The site on dynein light chain Tctex-type 1 posed a mixed chemical problem. A binder had to pair with the backbone of a strand, cover a helix with hydrophobic residues between opposite charges, and accommodate an acidic N-terminal loop. The binder here was a nanobody. All structures and outcomes were computed rather than measured, with binding judged by how a predictive model rated each interface.

Target sequence: MTGMEEYHNGNEGSFNSEEADNIVKECIENVVGGDDYSQSQVNKWTASIVERCLTQLVKQGKPYKYIVTCAVMQKTGAGLHTANSCYWDTAMDGSCTVRWENRTMYCVVSVFAVAIA

Starting nanobody: ELQLVESGGGLVQAGGSLTVSCAASGFTSKILEMGWSRQAPGKERELVAAIYEDGDTNYADTVKGRFTISRDNAKNTLYLQMNSLKPEDTAMYYCAAIAIRRGGPIASTEFYWGQGTQVTVSG

The predicted pose of the binder on its target:
Amino acid sequence: MTGMEEYHNGNEGSFNSEEADNIVKECIENVVGGDDYSQSQVNKWTASIVERCLTQLVKQGKPYKYIVTCAVMQKTGAGLHTANSCYWDTAMDGSCTVRWENRTMYCVVSVFAVAIA
Amino acid sequence: ELQLVESGGGLVQAGGSLTVSCAASGFTSKILEMGWSRQAPGKERELVAAIYEDGDTNYADTVKGRFTISRDNAKNTLYLQMNSLKPEDTAMYYCAAIAIRRGGPIASTEFYWGQGTQVTVSG
């Protein structure tokens, strides 16, 4: 027994992908804003986005461990396709993927929430 | 790896005050949240107070107005100031932290617990 579930007052229901989606969108906008793709900035952006996402997700007080990935790709005319596959508890665990873009780049963020019960 | 060590527990009379501390050491990543939980004899562990990276706080209803959580980032130390103590506040008080763990393009959360410090409030 880990004790982590008592810290967050146990199970508060299933993962809400809509809430997570909104958190992620706001995090992306706060870090990238209206900037164009910049090779010199992209490492900083990806690190900041994942950090801000985790910061906001833990404030929800839900009994999850979170994993967040972030990819930024310059628009060059090629398509970007992503997929995730998880071996977990489909009733308790959840995920969301946000595909964001502006004129010059794509940003794809995936959140995985693993229930700690 | 992060280690959390509580101190400052002890015996105090009802109506008194006490501060417990939690020193964090061995840390190489950002802490997103720190907090205090407590476990009274025969009861489940419960959250008492939490402080987030941005300084926002959250308190259990049973301690609002009496307890104050704070942290000193320079010393990497978390505090819980407990005022107007009641016998029902008697418990083992545990420090907890949620920190970032990075692995290349992936970041995740990790949970850490201390060993606890006993607070006993006598009538």

Numbering runs sequentially along each chain and follows no antibody scheme. Initially, the nanobody's CDR3 paired with the target strand at Tyr66 and Val68, CDR1 and CDR2 met the target helix from Glu51 to Lys59, and framework residues lay against the N-terminal loop.

## Ser108 to Tyr

When Ser108 to Tyr was introduced, the predicted complex was tighter. Both side chains at this CDR3 position rested against target Ile67, so the ring probably helped by covering more of the same hydrophobic surface. This became the working design.

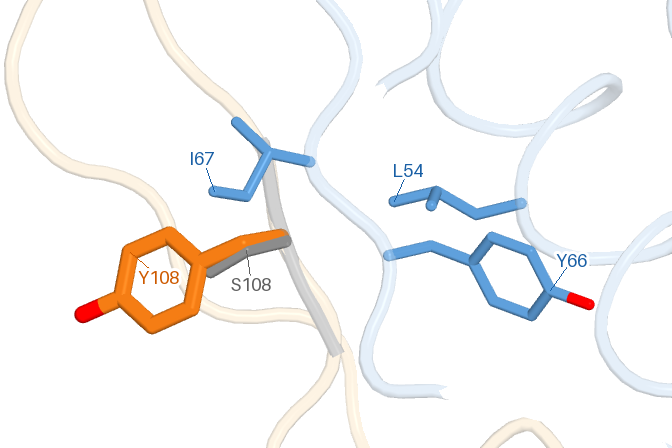
Ser108 to Tyr, with the old side chain in gray, the new one in orange, and target Leu54, Tyr66 and Ile67 in blue. In every panel, a dashed line is a polar contact in that particular model; the text counts only contacts that most of the models share.

## Leu32 to Val

Introduced into CDR1, Leu32 to Val left the predicted affinity about the same. Leucine touched Leu54, Thr55 and Val58 on the target helix, while the shorter valine reached only Thr55 and Val58. Binder Ile106 also lost contact with target Thr69. Neither loss appeared costly, but the working design kept leucine.

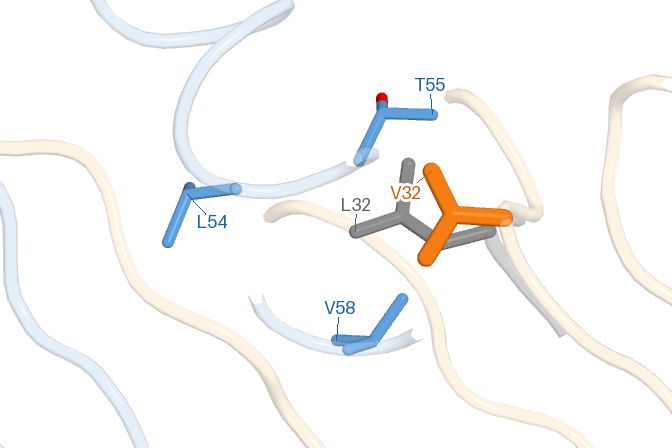
Leu32 to Val beside target Leu54, Thr55 and Val58.

## Glu33 to Lys

The effect of Glu33 to Lys was an improvement in predicted binding. In CDR1, glutamate had hydrogen-bonded to target Tyr7 and His8. Lysine instead formed a salt bridge with target Glu6, hydrogen-bonded to the backbone of Met4, and lay against Met4 and Val58.

Nearby, binder Tyr52 and Asn58 gained hydrogen bonds to target Glu6, and binder Leu47 switched from target Tyr7 to Glu6, although binder Thr109 lost contact with target Leu54. A positive tip on a long hydrocarbon stem plausibly suited this meeting of acidic and hydrophobic surfaces. The change was carried forward.

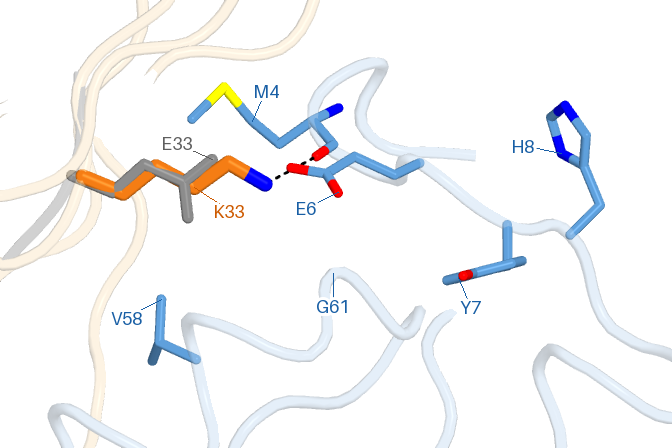
Glu33 to Lys among target Met4, Glu6, Tyr7, His8 and Val58.

## Lys33 to Ser

When Lys33 was changed to Ser, the modelled complex was weaker. Serine only grazed target Val58 and made none of lysine's contacts with Met4 or Glu6. The hydrogen bonds from binder Tyr52 and Asn58 to target Glu6 also disappeared, suggesting that lysine held the loop in place for its neighbours. Lysine stayed.

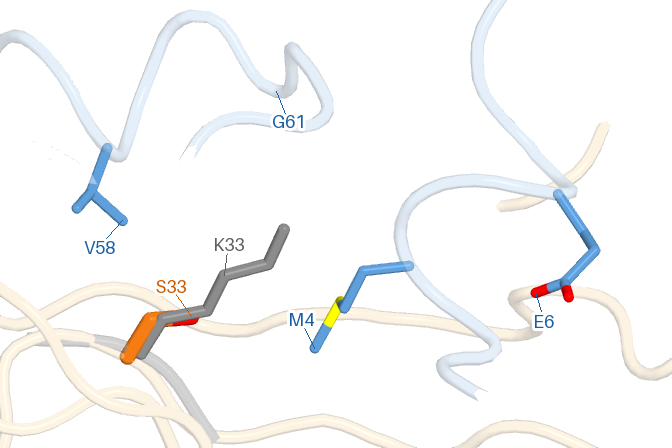
Lys33 to Ser with target Met4, Glu6 and Val58.

## Arg102 to Gln

Made in CDR3, Arg102 to Gln gave an essentially unchanged predicted affinity. Arginine's salt bridge with target Glu51 gave way to a glutamine contact with Ala47. The charge pair apparently offered little net benefit, as often happens when water competes for both partners. The change was not adopted.

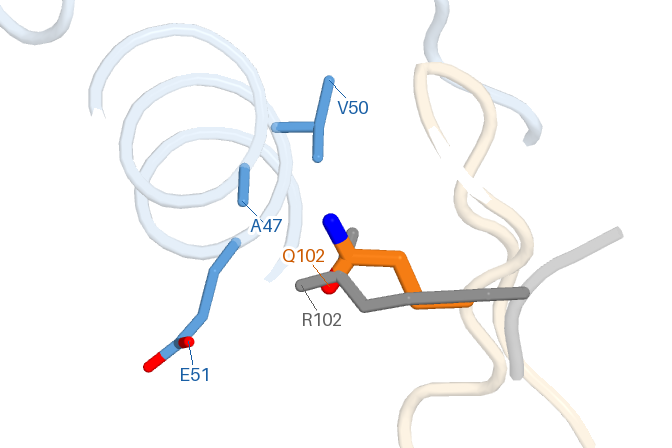
Arg102 to Gln near target Ala47, Val50 and Glu51.

## Ala107 to Ile

The effect of Ala107 to Ile was a large drop in predicted binding. Both residues touched target Val50 and joined the CDR3 backbone to that of target Val68 by hydrogen bonding, so the contacts did not explain the loss. A branched side chain may have crowded the strand pairing. Alanine was retained.

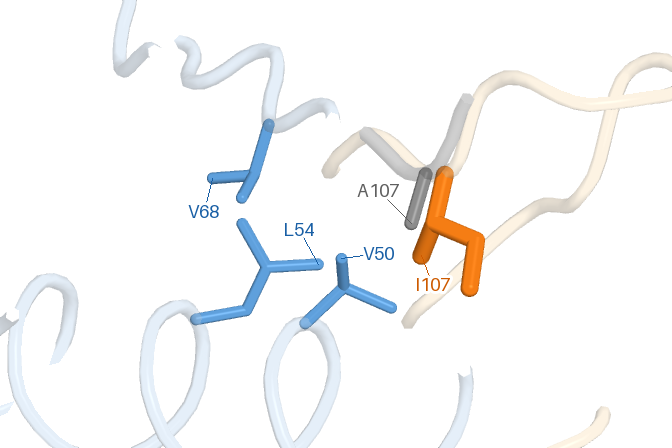
Ala107 to Ile beside target Val50, Leu54 and Val68.

## Ala107 to Phe

With Ala107 changed to Phe, the predicted complex was weaker, though less severely than with isoleucine. The contacts with target Val50 and Val68 again survived. Space may have been limited here, with branching next to the backbone harder to accommodate than a ring farther out. The working design kept alanine.

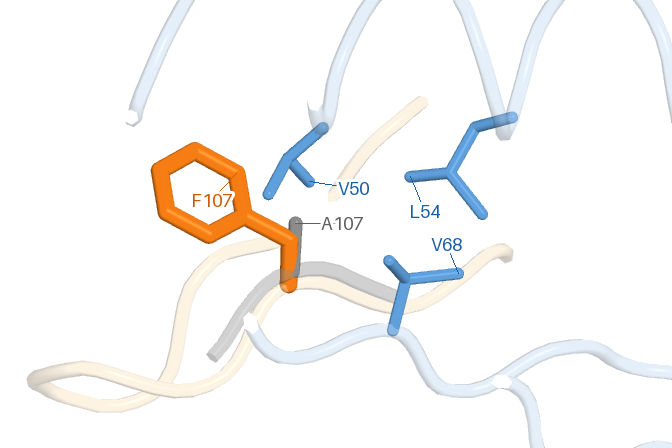
Ala107 to Phe beside target Val50, Leu54 and Val68.

## Pro105 to Asn

Introduced into CDR3, Pro105 to Asn roughly conserved the predicted affinity. Proline only brushed target Thr69 and Cys70, and asparagine made similarly faint contact with those and Val68. With little apparently at stake for either side chain, proline remained.

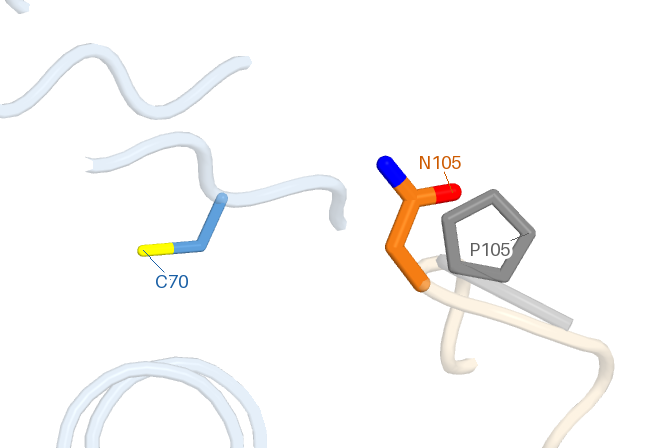
Pro105 to Asn near target Cys70.

## Ile98 to Tyr

For Ile98 to Tyr, computed binding fell far below that of the working design. This CDR3 isoleucine had nestled against target Met4 and Val58, linking loop and helix. The tyrosine design could not be placed reliably, so its contacts were unknown, but the ring was probably too large for that space. The change was dropped.

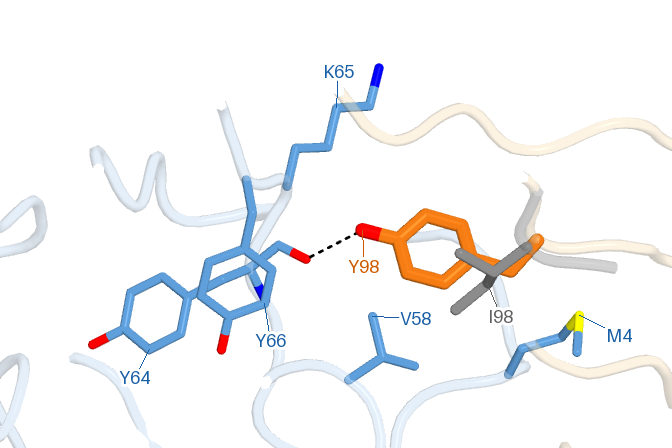
Ile98 to Tyr with target Met4, Val58, Tyr64, Lys65 and Tyr66.

## Arg102 to Gly

When Arg102 to Gly was introduced, the modelled complex was tighter. The salt bridge with target Glu51 vanished, and glycine made no lasting contact of its own. Elsewhere, binder Ser37 went from touching target Gly3 to hydrogen-bonding with its backbone, and binder Phe111 lost contact with target Thr2.

Glutamine had also removed the charge and produced that Ser37 bond without a gain, so glycine's backbone freedom was the likelier explanation, perhaps letting CDR3 settle with less strain. Gly102 joined Tyr108 and Lys33 in the working design.

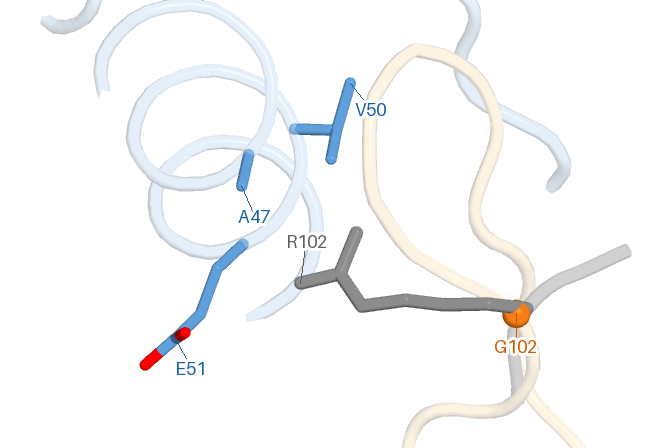
Arg102 to Gly near target Ala47, Val50 and Glu51.

## Tyr108 to Ser

Applied to the working design, Tyr108 to Ser severely compromised the predicted affinity. Tyrosine had covered target Ile67, and with serine restored no dependable binding arrangement emerged. This agreed with the earlier gain from the ring, and tyrosine stayed.

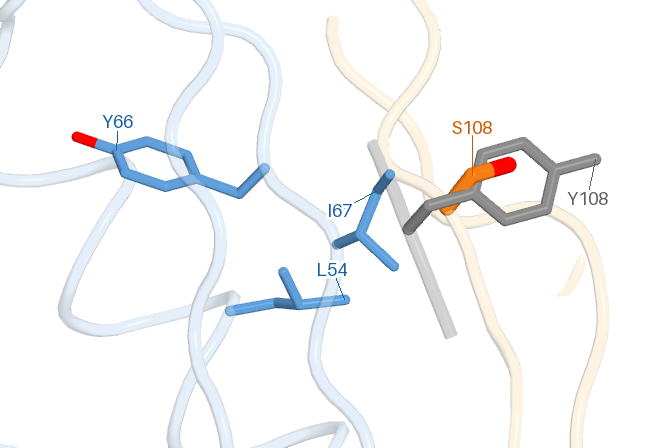
Tyr108 to Ser, with the variant laid onto the earlier design's pose, beside target Leu54, Tyr66 and Ile67.

## Ala96 to Met

The effect of Ala96 to Met was reduced binding in the model. Alanine, at the base of CDR3, touched target Met4, whereas methionine found no stable partner. Binder Lys33 lost its hold on target Met4, binder Ser37 lost its bond to target Gly3, and binder Glu53 came near the like-charged target Glu51. The longer side chain probably displaced the target loop, and it was not kept.

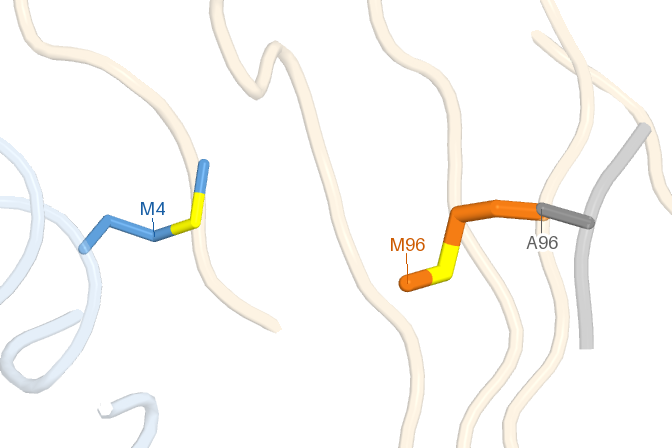
Ala96 to Met beside target Met4.

## Tyr52 to Asp

When Tyr52 was changed to Asp, the predicted complex was much weaker. The CDR2 tyrosine had hydrogen-bonded to target Glu6 while lying against Val58 and Lys59. No trustworthy pose emerged for aspartate, which presumably sacrificed that packing and brought negative charge toward target Glu6. Tyrosine was retained.

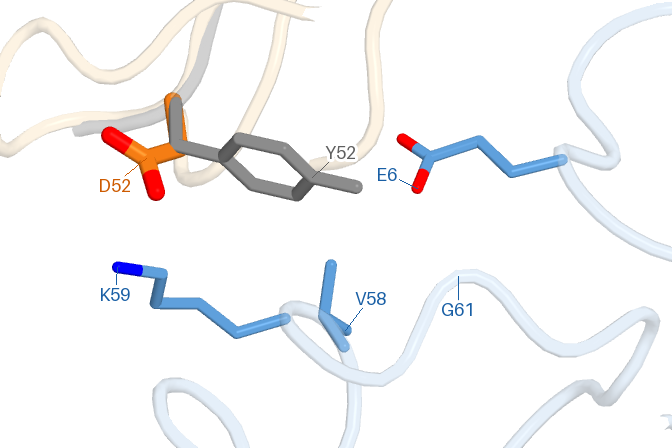
Tyr52 to Asp, with the variant laid onto the earlier design's pose, beside target Glu6, Val58 and Lys59.

## Pro105 to Gly

Introduced into the binder, Pro105 to Gly gave about the same predicted affinity. In the working design, proline's backbone now hydrogen-bonded to that of target Cys70, and glycine preserved this bond, which needs no side chain. Binder Gly104 gained a backbone bond to target Ala47 and binder Phe111 touched target Thr2, without evident benefit. Proline stayed.

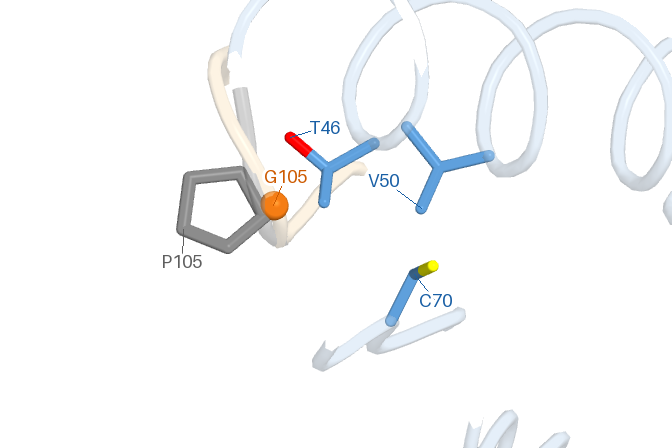
Pro105 to Gly near target Thr46, Val50 and Cys70.

## Ala96 to Ser

For Ala96 to Ser, predicted binding was lower than for the working design. Alanine's contact with target Met4 disappeared, as did binder Lys33's interactions with target Met4 and Glu6. Since both a larger and a more polar residue had lost ground, the position seemed to favor a small, nonpolar one. Alanine remained.

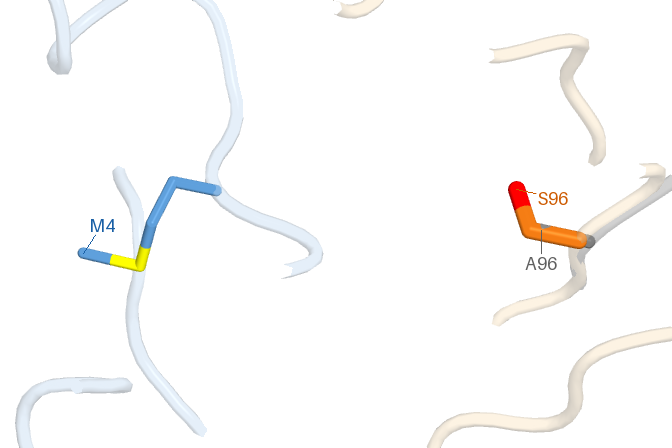
Ala96 to Ser beside target Met4.

## Phe111 to His

When Phe111 to His was introduced, the modelled complex was about as tight as before. This CDR3 phenylalanine touched target Met4, Lys65 and Ile116, while histidine kept only Lys65. Binder Lys33 lost its salt bridge with target Glu6, and binder Thr109 regained contact with target Leu54. The contacts did not make clear why the losses cost so little. Phenylalanine was kept.

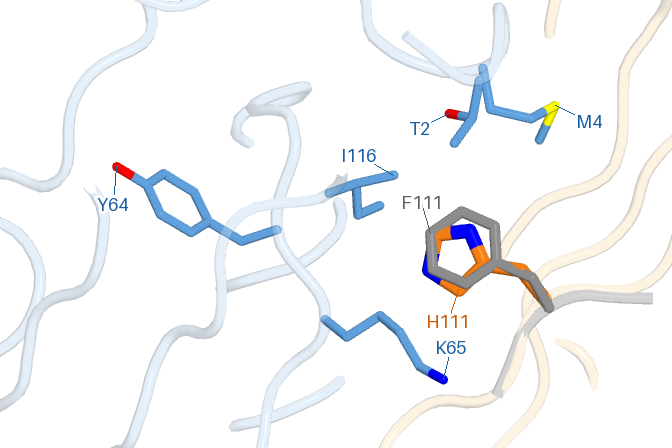
Phe111 to His among target Thr2, Met4, Lys65 and Ile116.

## Pro105 to Ser

Placed in the working design, Pro105 to Ser left the expected affinity much as it was. The backbone bond to target Cys70 persisted. Binder Ile106 and Thr109 picked up contacts with target Ile67 and Leu54, respectively, while binder Ser37 traded its hydrogen bond to target Gly3 for simple contact. The change was not carried forward.

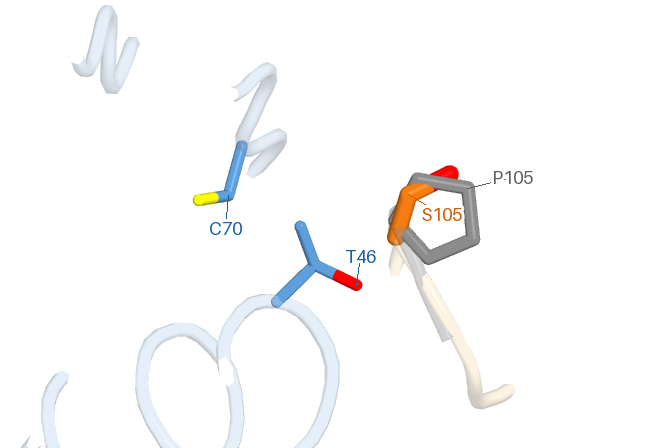
Pro105 to Ser near target Thr46 and Cys70.

## Pro105 to Leu

The effect of Pro105 to Leu was a steep fall in predicted binding. Leucine lost the backbone bond to target Cys70 and made no consistent contact instead. In the binder framework, Arg45 and Trp113 also lost contact with target Gly3 and Thr2, respectively. Because asparagine, glycine and serine had been tolerated, leucine's hydrophobic bulk was a likelier cause than the missing proline ring. Proline was retained.

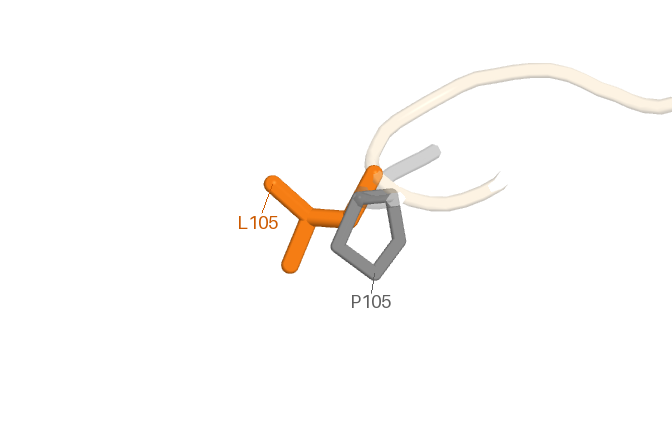
Pro105 to Leu, with the old binder laid onto the new pose and no target residue close enough to be drawn.

## What the predictions favored

The best design combined Glu33 to Lys, Arg102 to Gly and Ser108 to Tyr. It was predicted to bind far better than the starting nanobody, and its interface was modelled with confidence.

Final sequence: ELQLVESGGGLVQAGGSLTVSCAASGFTSKILKMGWSRQAPGKERELVAAIYEDGDTNYADTVKGRFTISRDNAKNTLYLQMNSLKPEDTAMYYCAAIAIRGGGPIAYTEFYWGQGTQVTVSG

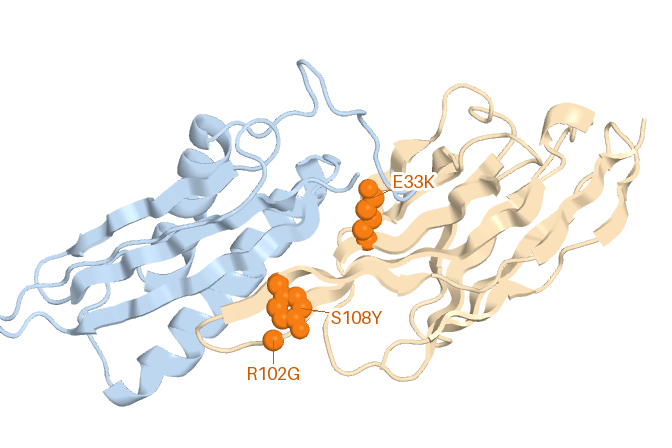
The whole final complex, with the target in pale blue, the binder in pale orange and the side chains that differ from the start as orange spheres.

Along the target strand, the predictions favored backbone pairing through binder positions 105, 107 and 109, with a compact residue at 105, alanine at 107, and tyrosine at 108 covering target Ile67. Earlier in CDR3, flexible glycine at 102 was preferred to a salt-bridging arginine.

Between the target's loop and helix, they favored a long, positive side chain at binder position 33 and tyrosine at 52, each combining hydrophobic packing with a polar bond to target Glu6. Binder Ala96 and Ile98 supplied a close nonpolar fit around target Met4, while binder positions 32 and 111 tolerated the conservative changes tried.

The changes to avoid in the binder, according to these predictions, were added bulk at 96, 98, 105 or 107, serine at 33, 96 or 108, and aspartate at 52.